Q: The target is an LRRCT domain-containing protein from Percomorphaceae, possibly just one domain of it: MLCSLILAVFLVWATSSAHATGRPCLCSALLPEGLQVNCSSLDLVELPTLPSDTTELHVQDNRLTSVSPGHIDRLVALKKVSLSGNPFHCDCRIQYLRIWLLRNRAVVLKEPICAGPDSVVQKATTELSDEYFSSCLY

The starting nanobody, numbered sequentially along its chain, is: QVQLVESGGGLVRPGGSLRLSCAASGSIVSFVLIGWYRQAPGKQRELVARIIGYDNIKYADSVKGRFTISRDNAKNAVYLQMNSLKPEDTAVYYCNALGPRDPAEDYWGQGTQVTVSS

This is the structural model for those sequences.
Amino acid sequence: MLCSLILAVFLVWATSSAHATGRPCLCSALLPEGLQVNCSSLDLVELPTLPSDTTELHVQDNRLTSVSPGHIDRLVALKKVSLSGNPFHCDCRIQYLRIWLLRNRAVVLKEPICAGPDSVVQKATTELSDEYFSSCLY
Amino acid sequence: QVQLVESGGGLVRPGGSLRLSCAASGSIVSFVLIGWYRQAPGKQRELVARIIGYDNIKYADSVKGRFTISRDNAKNAVYLQMNSLKPEDTAVYYCNALGPRDPAEDYWGQGTQVTVSS
Repeated sequence: MLCSLILAVFLVWATSSAHATGRPCLCSALLPEGLQVNCSSLDLVELPTLPSDTTELHVQDNRLTSVSPGHIDRLVALKKVSLSGNPFHCDCRIQYLRIWLLRNRAVVLKEPICAGPDSVVQKATTELSDEYFSSCLY
Repeated sequence: QVQLVESGGGLVRPGGSLRLSCAASGSIVSFVLIGWYRQAPGKQRELVARIIGYDNIKYADSVKGRFTISRDNAKNAVYLQMNSLKPEDTAVYYCNALGPRDPAEDYWGQGTQVTVSS
């Protein structure tokens, strides 16, 4: 889906949003097996729908402030992910991503770094303690 | 409501310098990303420079070594120092800031024209 040619989607992006490049993610077969999905530097504000057989995901240098459930957790074959260079905001909504990262340390190339709030700027999301989130509501 | 106002654009000869300023007003002053984009006639808007947090800076390859982005949180401002300007730097320059909320608060200025010509 995301790896499809999206010429029509590009035209919609050009007419409906001045904030997006409209360029698709690039998909490549990996040797000896696997699927690389490269979405780096596309000004993404959220993760797109990704092929479930993705083994290597590059989303560095985008505009992600969080990661919603239902995106990265569906990628059960994932072996590598890069989330660096995104302006993650480390309030209560980062808890999902933090938990996912803690469970998947082996696949994370560079740990996502907090761009805010000021109390945690420059800390890795996984450096935040459970106590930091103790006032969050479910 | 947050408003971004650019200033400092104008006409300059090749090799000259300009300093762009972007002032943010409103109740939200803590941005997770602040940067500059530019758009030349007939071209797509492109990233020029941006800061994530306080010190995570990225420049477009075409401006590295010539442009410097900086941020002054006390003045609620971001700057783009543009040195060694070339005719291909001619564009409308837009300030952009991204707020912390989900969905992300994406703010854009109205743009300031930079023209580099003899």

A: All structures and binding changes here come from computer predictions for each variant, not from measurements.

Q: What does I52->F + K58->N do in the nanobody's CDR2?

A: The pair is predicted to be highly damaging. I52 rests against target G85, N86 and P87, while K58 hydrogen-bonds to target S41 and forms a salt bridge with D61. The variant has no reliable binding position. Added bulk or lost charge could be responsible.

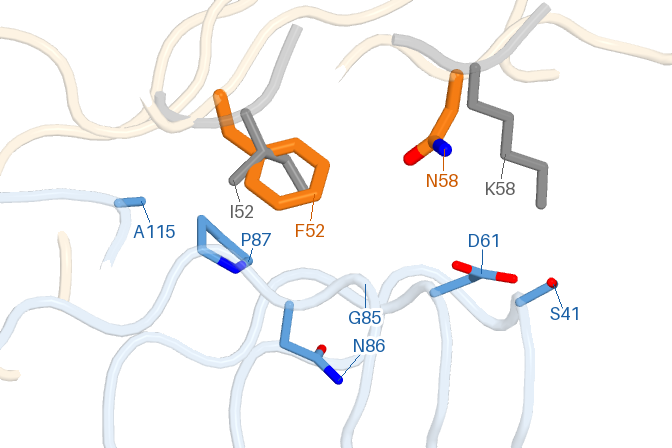
I52->F + K58->N near target S41, D61 and G85 to P87, with old side chains gray, new ones orange and target residues blue. The close-ups each come from a single predicted structure, whose polar contacts are dashed; the text counts only contacts that most of the models share.

Q: And G53->W, in the same loop?

A: The modelled interface deteriorates sharply. G53 only grazes target A115, and the tryptophan variant cannot be placed with confidence. The loop may lack room for the ring or need glycine's flexibility.

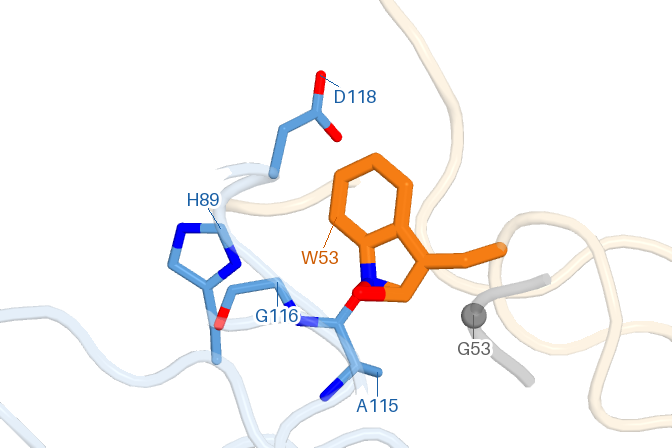
G53->W beside target H89, A115, G116 and D118.

Q: How does Y54->R fare in CDR2?

A: It is predicted to improve binding and becomes the running best. The tyrosine hydrogen-bonds to target D118 and leans on V121. Arginine keeps V121 and gives up D118 to pack against and hydrogen-bond with Q122, while binder K58 loses its bond to target S41. A long, flexible side chain with a polar tip seems to suit this patch.

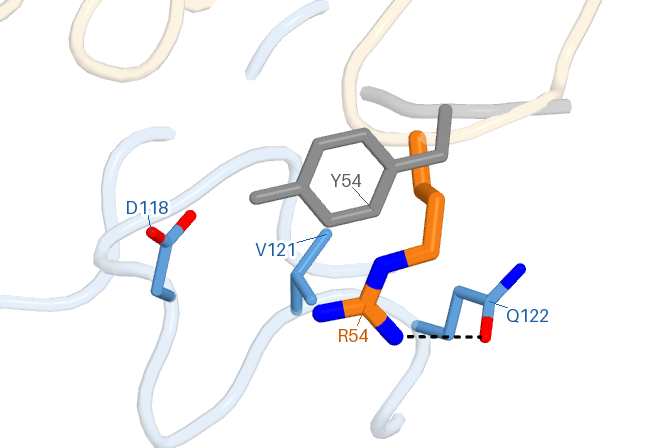
Y54->R with target D118, V121 and Q122.

Q: What about R50->Q + I52->L, both in CDR2?

A: Together they are predicted to impair binding severely. R50 forms a salt bridge with target D61 and hydrogen-bonds to the backbone of N62 and G85. Glutamine is shorter and neutral, but with I52 also changed and no dependable pose, the cause is unresolved.

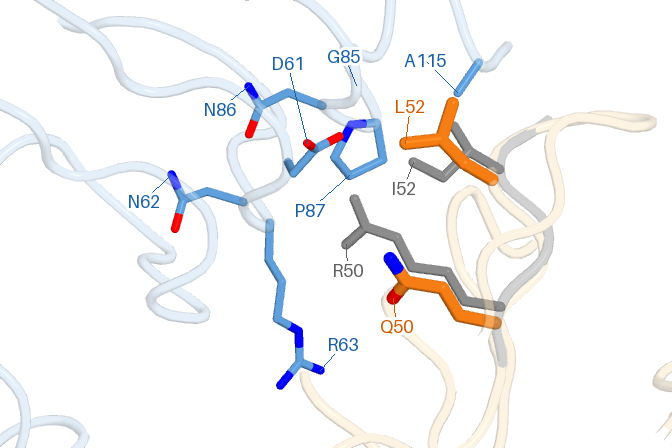
R50->Q + I52->L near target D61 to R63 and G85 to P87.

Q: What happens with L33->I in CDR1?

A: It is predicted to be very damaging. L33 sits against target P87, and with isoleucine no credible complex emerges. The two residues are equally large and hydrophobic, so shape probably matters.

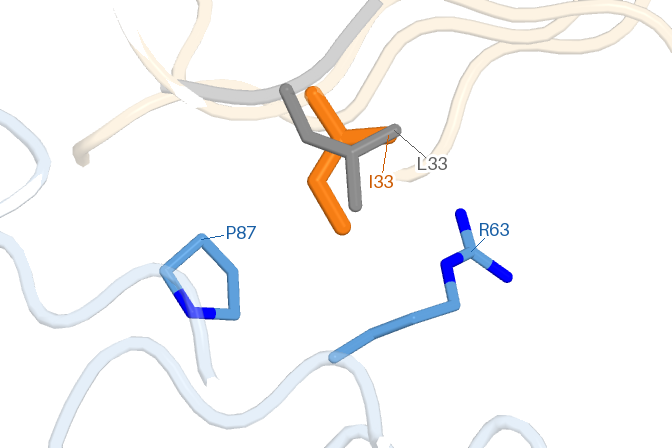
L33->I beside target R63 and P87.

Q: And I52->L by itself?

A: The modelled interface deteriorates greatly, although leucine still touches target G85, N86 and P87. Binder L98 gains contact with target P87, and binder D102 a salt bridge with target R93. Hydrogen bonds vanish from binder D55 to target Q122 and from binder P100's backbone to target R93. These trades hardly explain so large a drop.

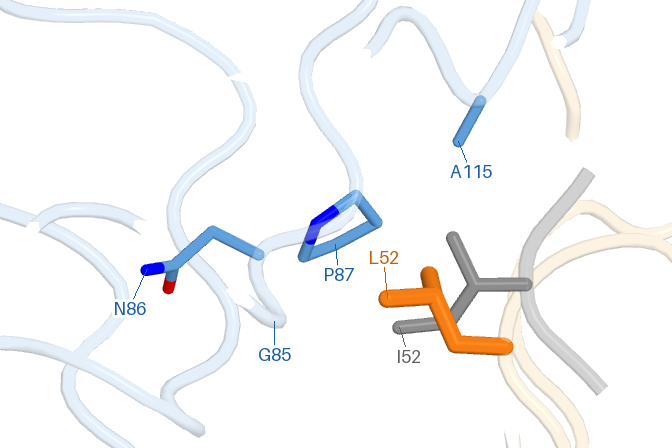
I52->L against target G85, N86, P87 and A115.

Q: What comes of I34->V in CDR1 + A104->P in CDR3?

A: The modelled interface improves, and both substitutions join the running best. Position 34 makes no lasting target contact either way. Alanine 104 just brushes target T65, whereas proline packs against it and may stiffen the loop. That is a plausible source of the gain, though neither substitution is isolated.

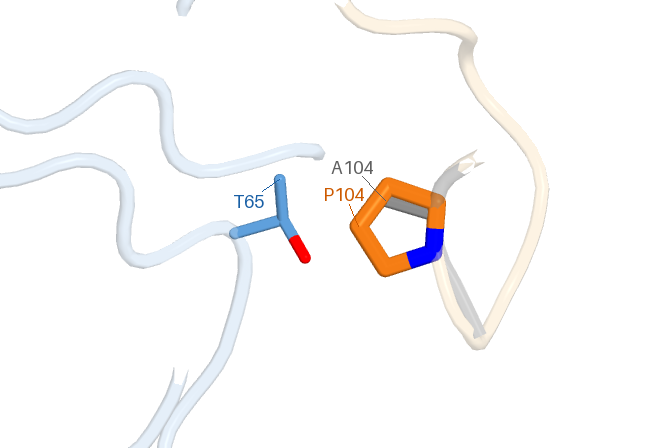
A104->P beside target T65.

Q: How about L33->W + G53->M?

A: Predicted binding is heavily impaired. L33 lies on target P87, and G53 skims target A115 and V121. Both become bulkier, so crowding may explain why the variant finds no convincing placement.

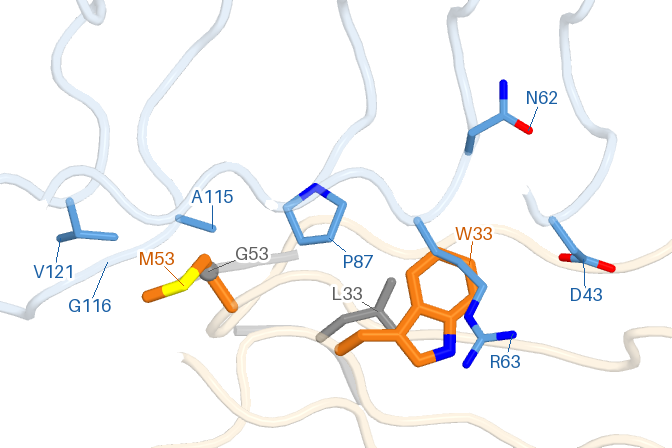
L33->W + G53->M near target R63, P87, A115 and V121.

Q: What does V32->T in CDR1 + R101->Y in CDR3 do?

A: This pair is predicted to be damaging. V32 contacts target P87, H89 and A115, but the more polar threonine keeps only H89. Position 101 retains its backbone hydrogen bond to target R93. Bonds from binder Y37 to target R63 and binder R54 to target Q122 disappear. Poorer hydrophobic packing may contribute, though the tyrosine could too.

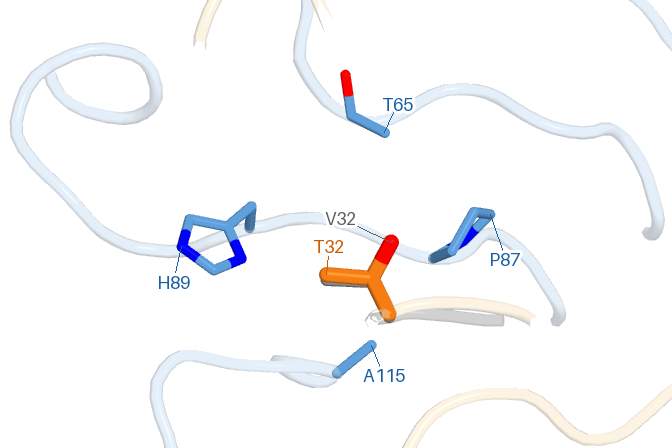
V32->T with target T65, P87, H89 and A115.

Q: And R54->Y + L98->F, in CDR2 and CDR3?

A: The modelled interface deteriorates. Tyrosine again trades target Q122 for D118. L98 touches target R63, and phenylalanine adds V45, T65 and P87. Binder S30 loses a hydrogen bond to target D118, and binder D102 its contact with target R93. The wider packing apparently fails to offset undoing an earlier gain.

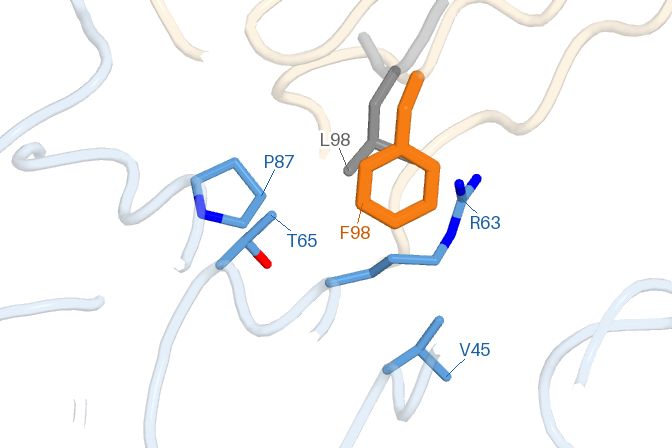
L98->F among target V45, R63, T65 and P87.

Q: What is the result of L33->V + R50->M?

A: It is predicted to be severely damaging, leaving no trustworthy pose. Valine has less reach than leucine toward target P87, and methionine cannot replace arginine's salt bridge with target D61. Either could be the cause.

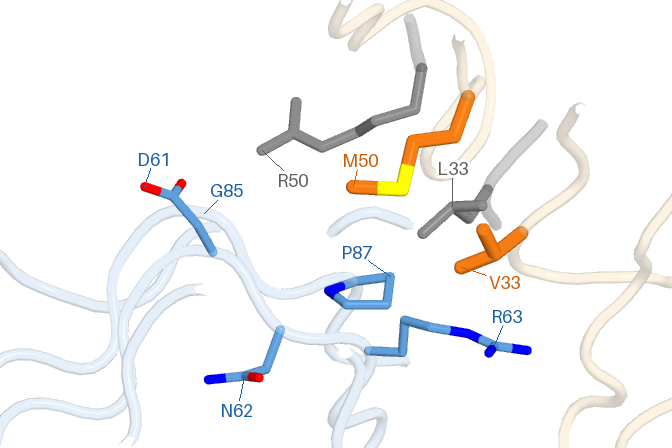
L33->V + R50->M near target D61, R63 and P87.

Q: What does L33->I do on the current running best?

A: Again it is predicted to impair binding greatly, with no reliable pose. The substitutions carried forward do not appear to ease the need for leucine against target P87.

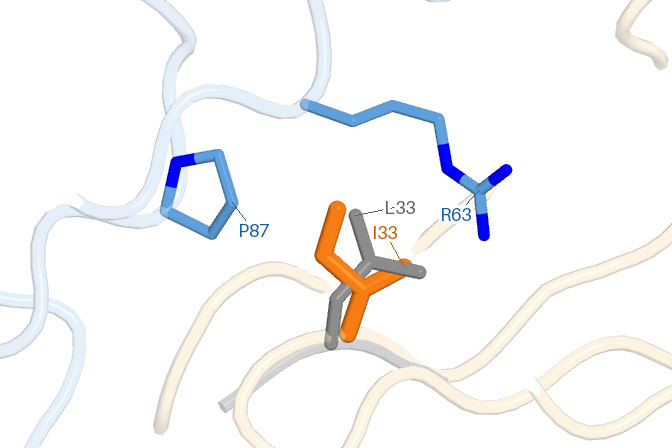
L33->I next to target R63 and P87.

Q: How does L98->P + D102->E fare in CDR3?

A: The modelled interface deteriorates drastically. L98 rests on target R63 and D102 on target R93, and the variant's position is uncertain. Glutamate keeps the charge while proline constrains the backbone, so proline is the likelier cause, though it is not tested alone.

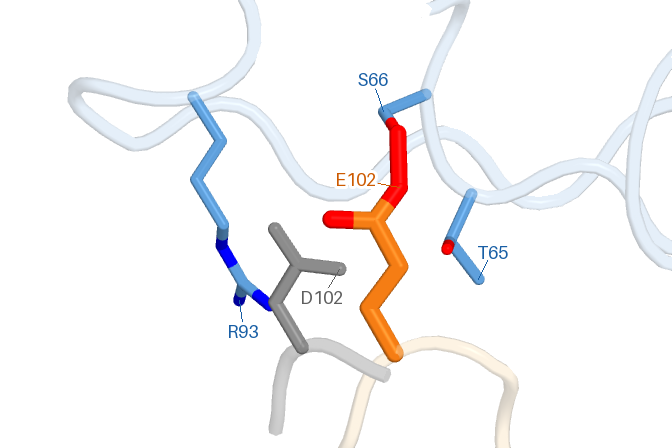
D102->E near target T65, S66 and R93.

Q: And P100->F, also in CDR3?

A: It is predicted to impair binding. Phenylalanine preserves both the packing on target H89 and the backbone hydrogen bond to R93, but binder S30 loses its bond to target D118. Proline's rigidity may help, as the local contacts offer no explanation.

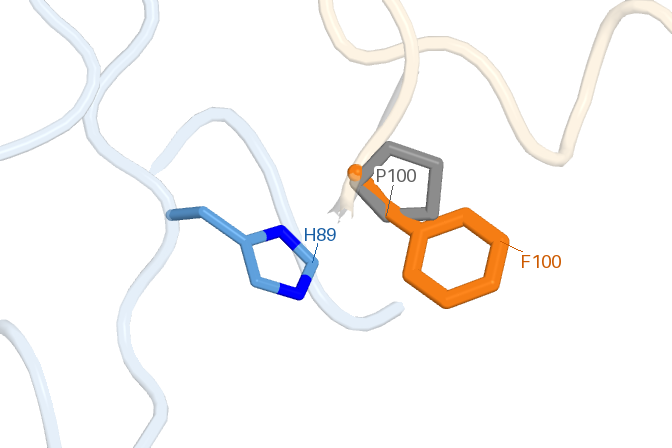
P100->F beside target H89.

Q: What about L33->A + P104->A?

A: The prediction is that this is highly damaging. Alanines shrink the side chains facing target P87 and T65, and no dependable complex forms. Earlier designs hold a pose with A104, which points toward position 33.

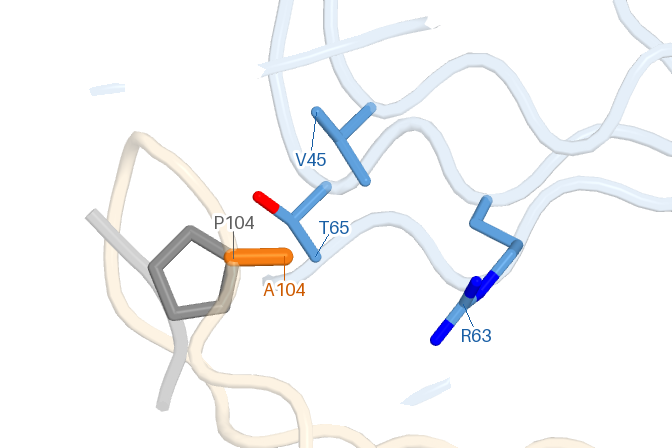
P104->A near target V45, R63 and T65.

Q: What happens with V32->I + D55->N, in CDR1 and CDR2?

A: The pair is predicted to be tolerated, and the running best stands. Isoleucine keeps target H89 and exchanges P87 and A115 for T65. Asparagine retains the hydrogen bond to target Q122, suggesting that it needs no charge. Binder I52 picks up target A115, while binder S30 loses target D118.

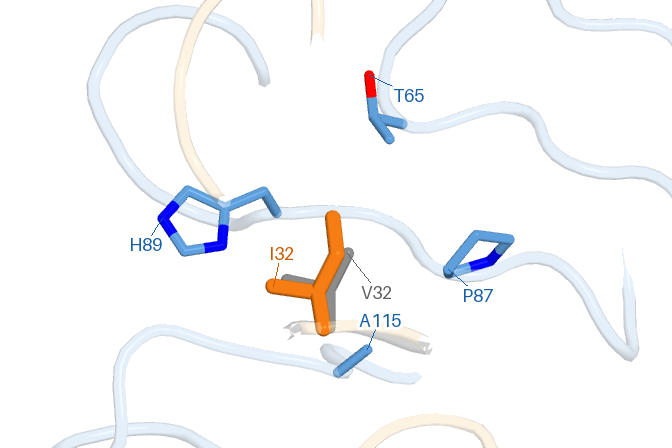
V32->I with target T65, P87, H89 and A115.

Q: And D55->Y?

A: The modelled interface deteriorates. Tyrosine lies against target Q122 instead of hydrogen-bonding to it. Binder R54 loses its hold on that residue, and binder S30 its bond to target D118. The ring may displace the neighboring arginine.

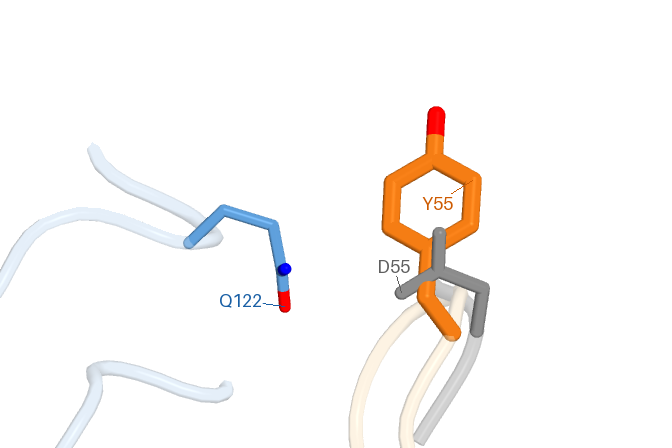
D55->Y beside target Q122.

Q: What does L33->K + G53->A do?

A: It is predicted to impair binding severely, and the variant cannot be confidently positioned. Lysine puts a charge where leucine meets the nonpolar target P87, and alanine adds a methyl near target A115 and V121. Their effects cannot be separated.

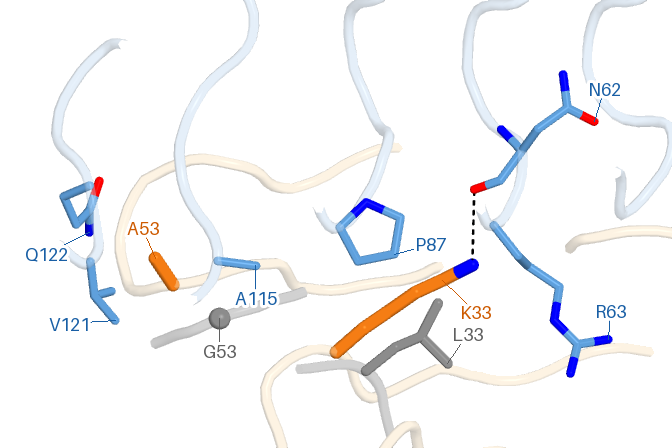
L33->K + G53->A near target R63, P87, A115 and V121.

Q: Which design is best overall?

A: The one carrying I34->V + Y54->R + A104->P. It is predicted to bind far better than the start, with moderate confidence in the interface. Its sequence is: QVQLVESGGGLVRPGGSLRLSCAASGSIVSFVLVGWYRQAPGKQRELVARIIGRDNIKYADSVKGRFTISRDNAKNAVYLQMNSLKPEDTAVYYCNALGPRDPPEDYWGQGTQVTVSS

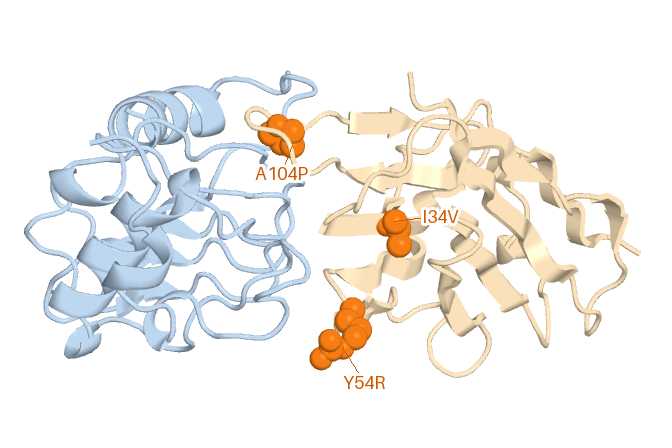
The final complex, with the target pale blue, the binder pale orange and side chains that differ from the start as orange spheres.

Q: What does this target want from a binder?

A: The predictions favor precisely shaped hydrophobic residues around target P87: leucine at binder 33 and isoleucine at 52, with valine or perhaps isoleucine at 32. They favor glycine at 53, arginine at 54 and a small hydrogen-bonding residue at 55, the latter two meeting target Q122. In CDR3, they favor proline at 100 against target H89 and probably at 104 against T65.

The modelled interface also uses positive binder R50 and K58 against target D61, and binder Y37, N96, L98 and D106 around target R63, though none is tested alone. The predictions argue against aromatic rings at 53, 55 and 100, and against even swapping leucine and isoleucine at 33 or 52.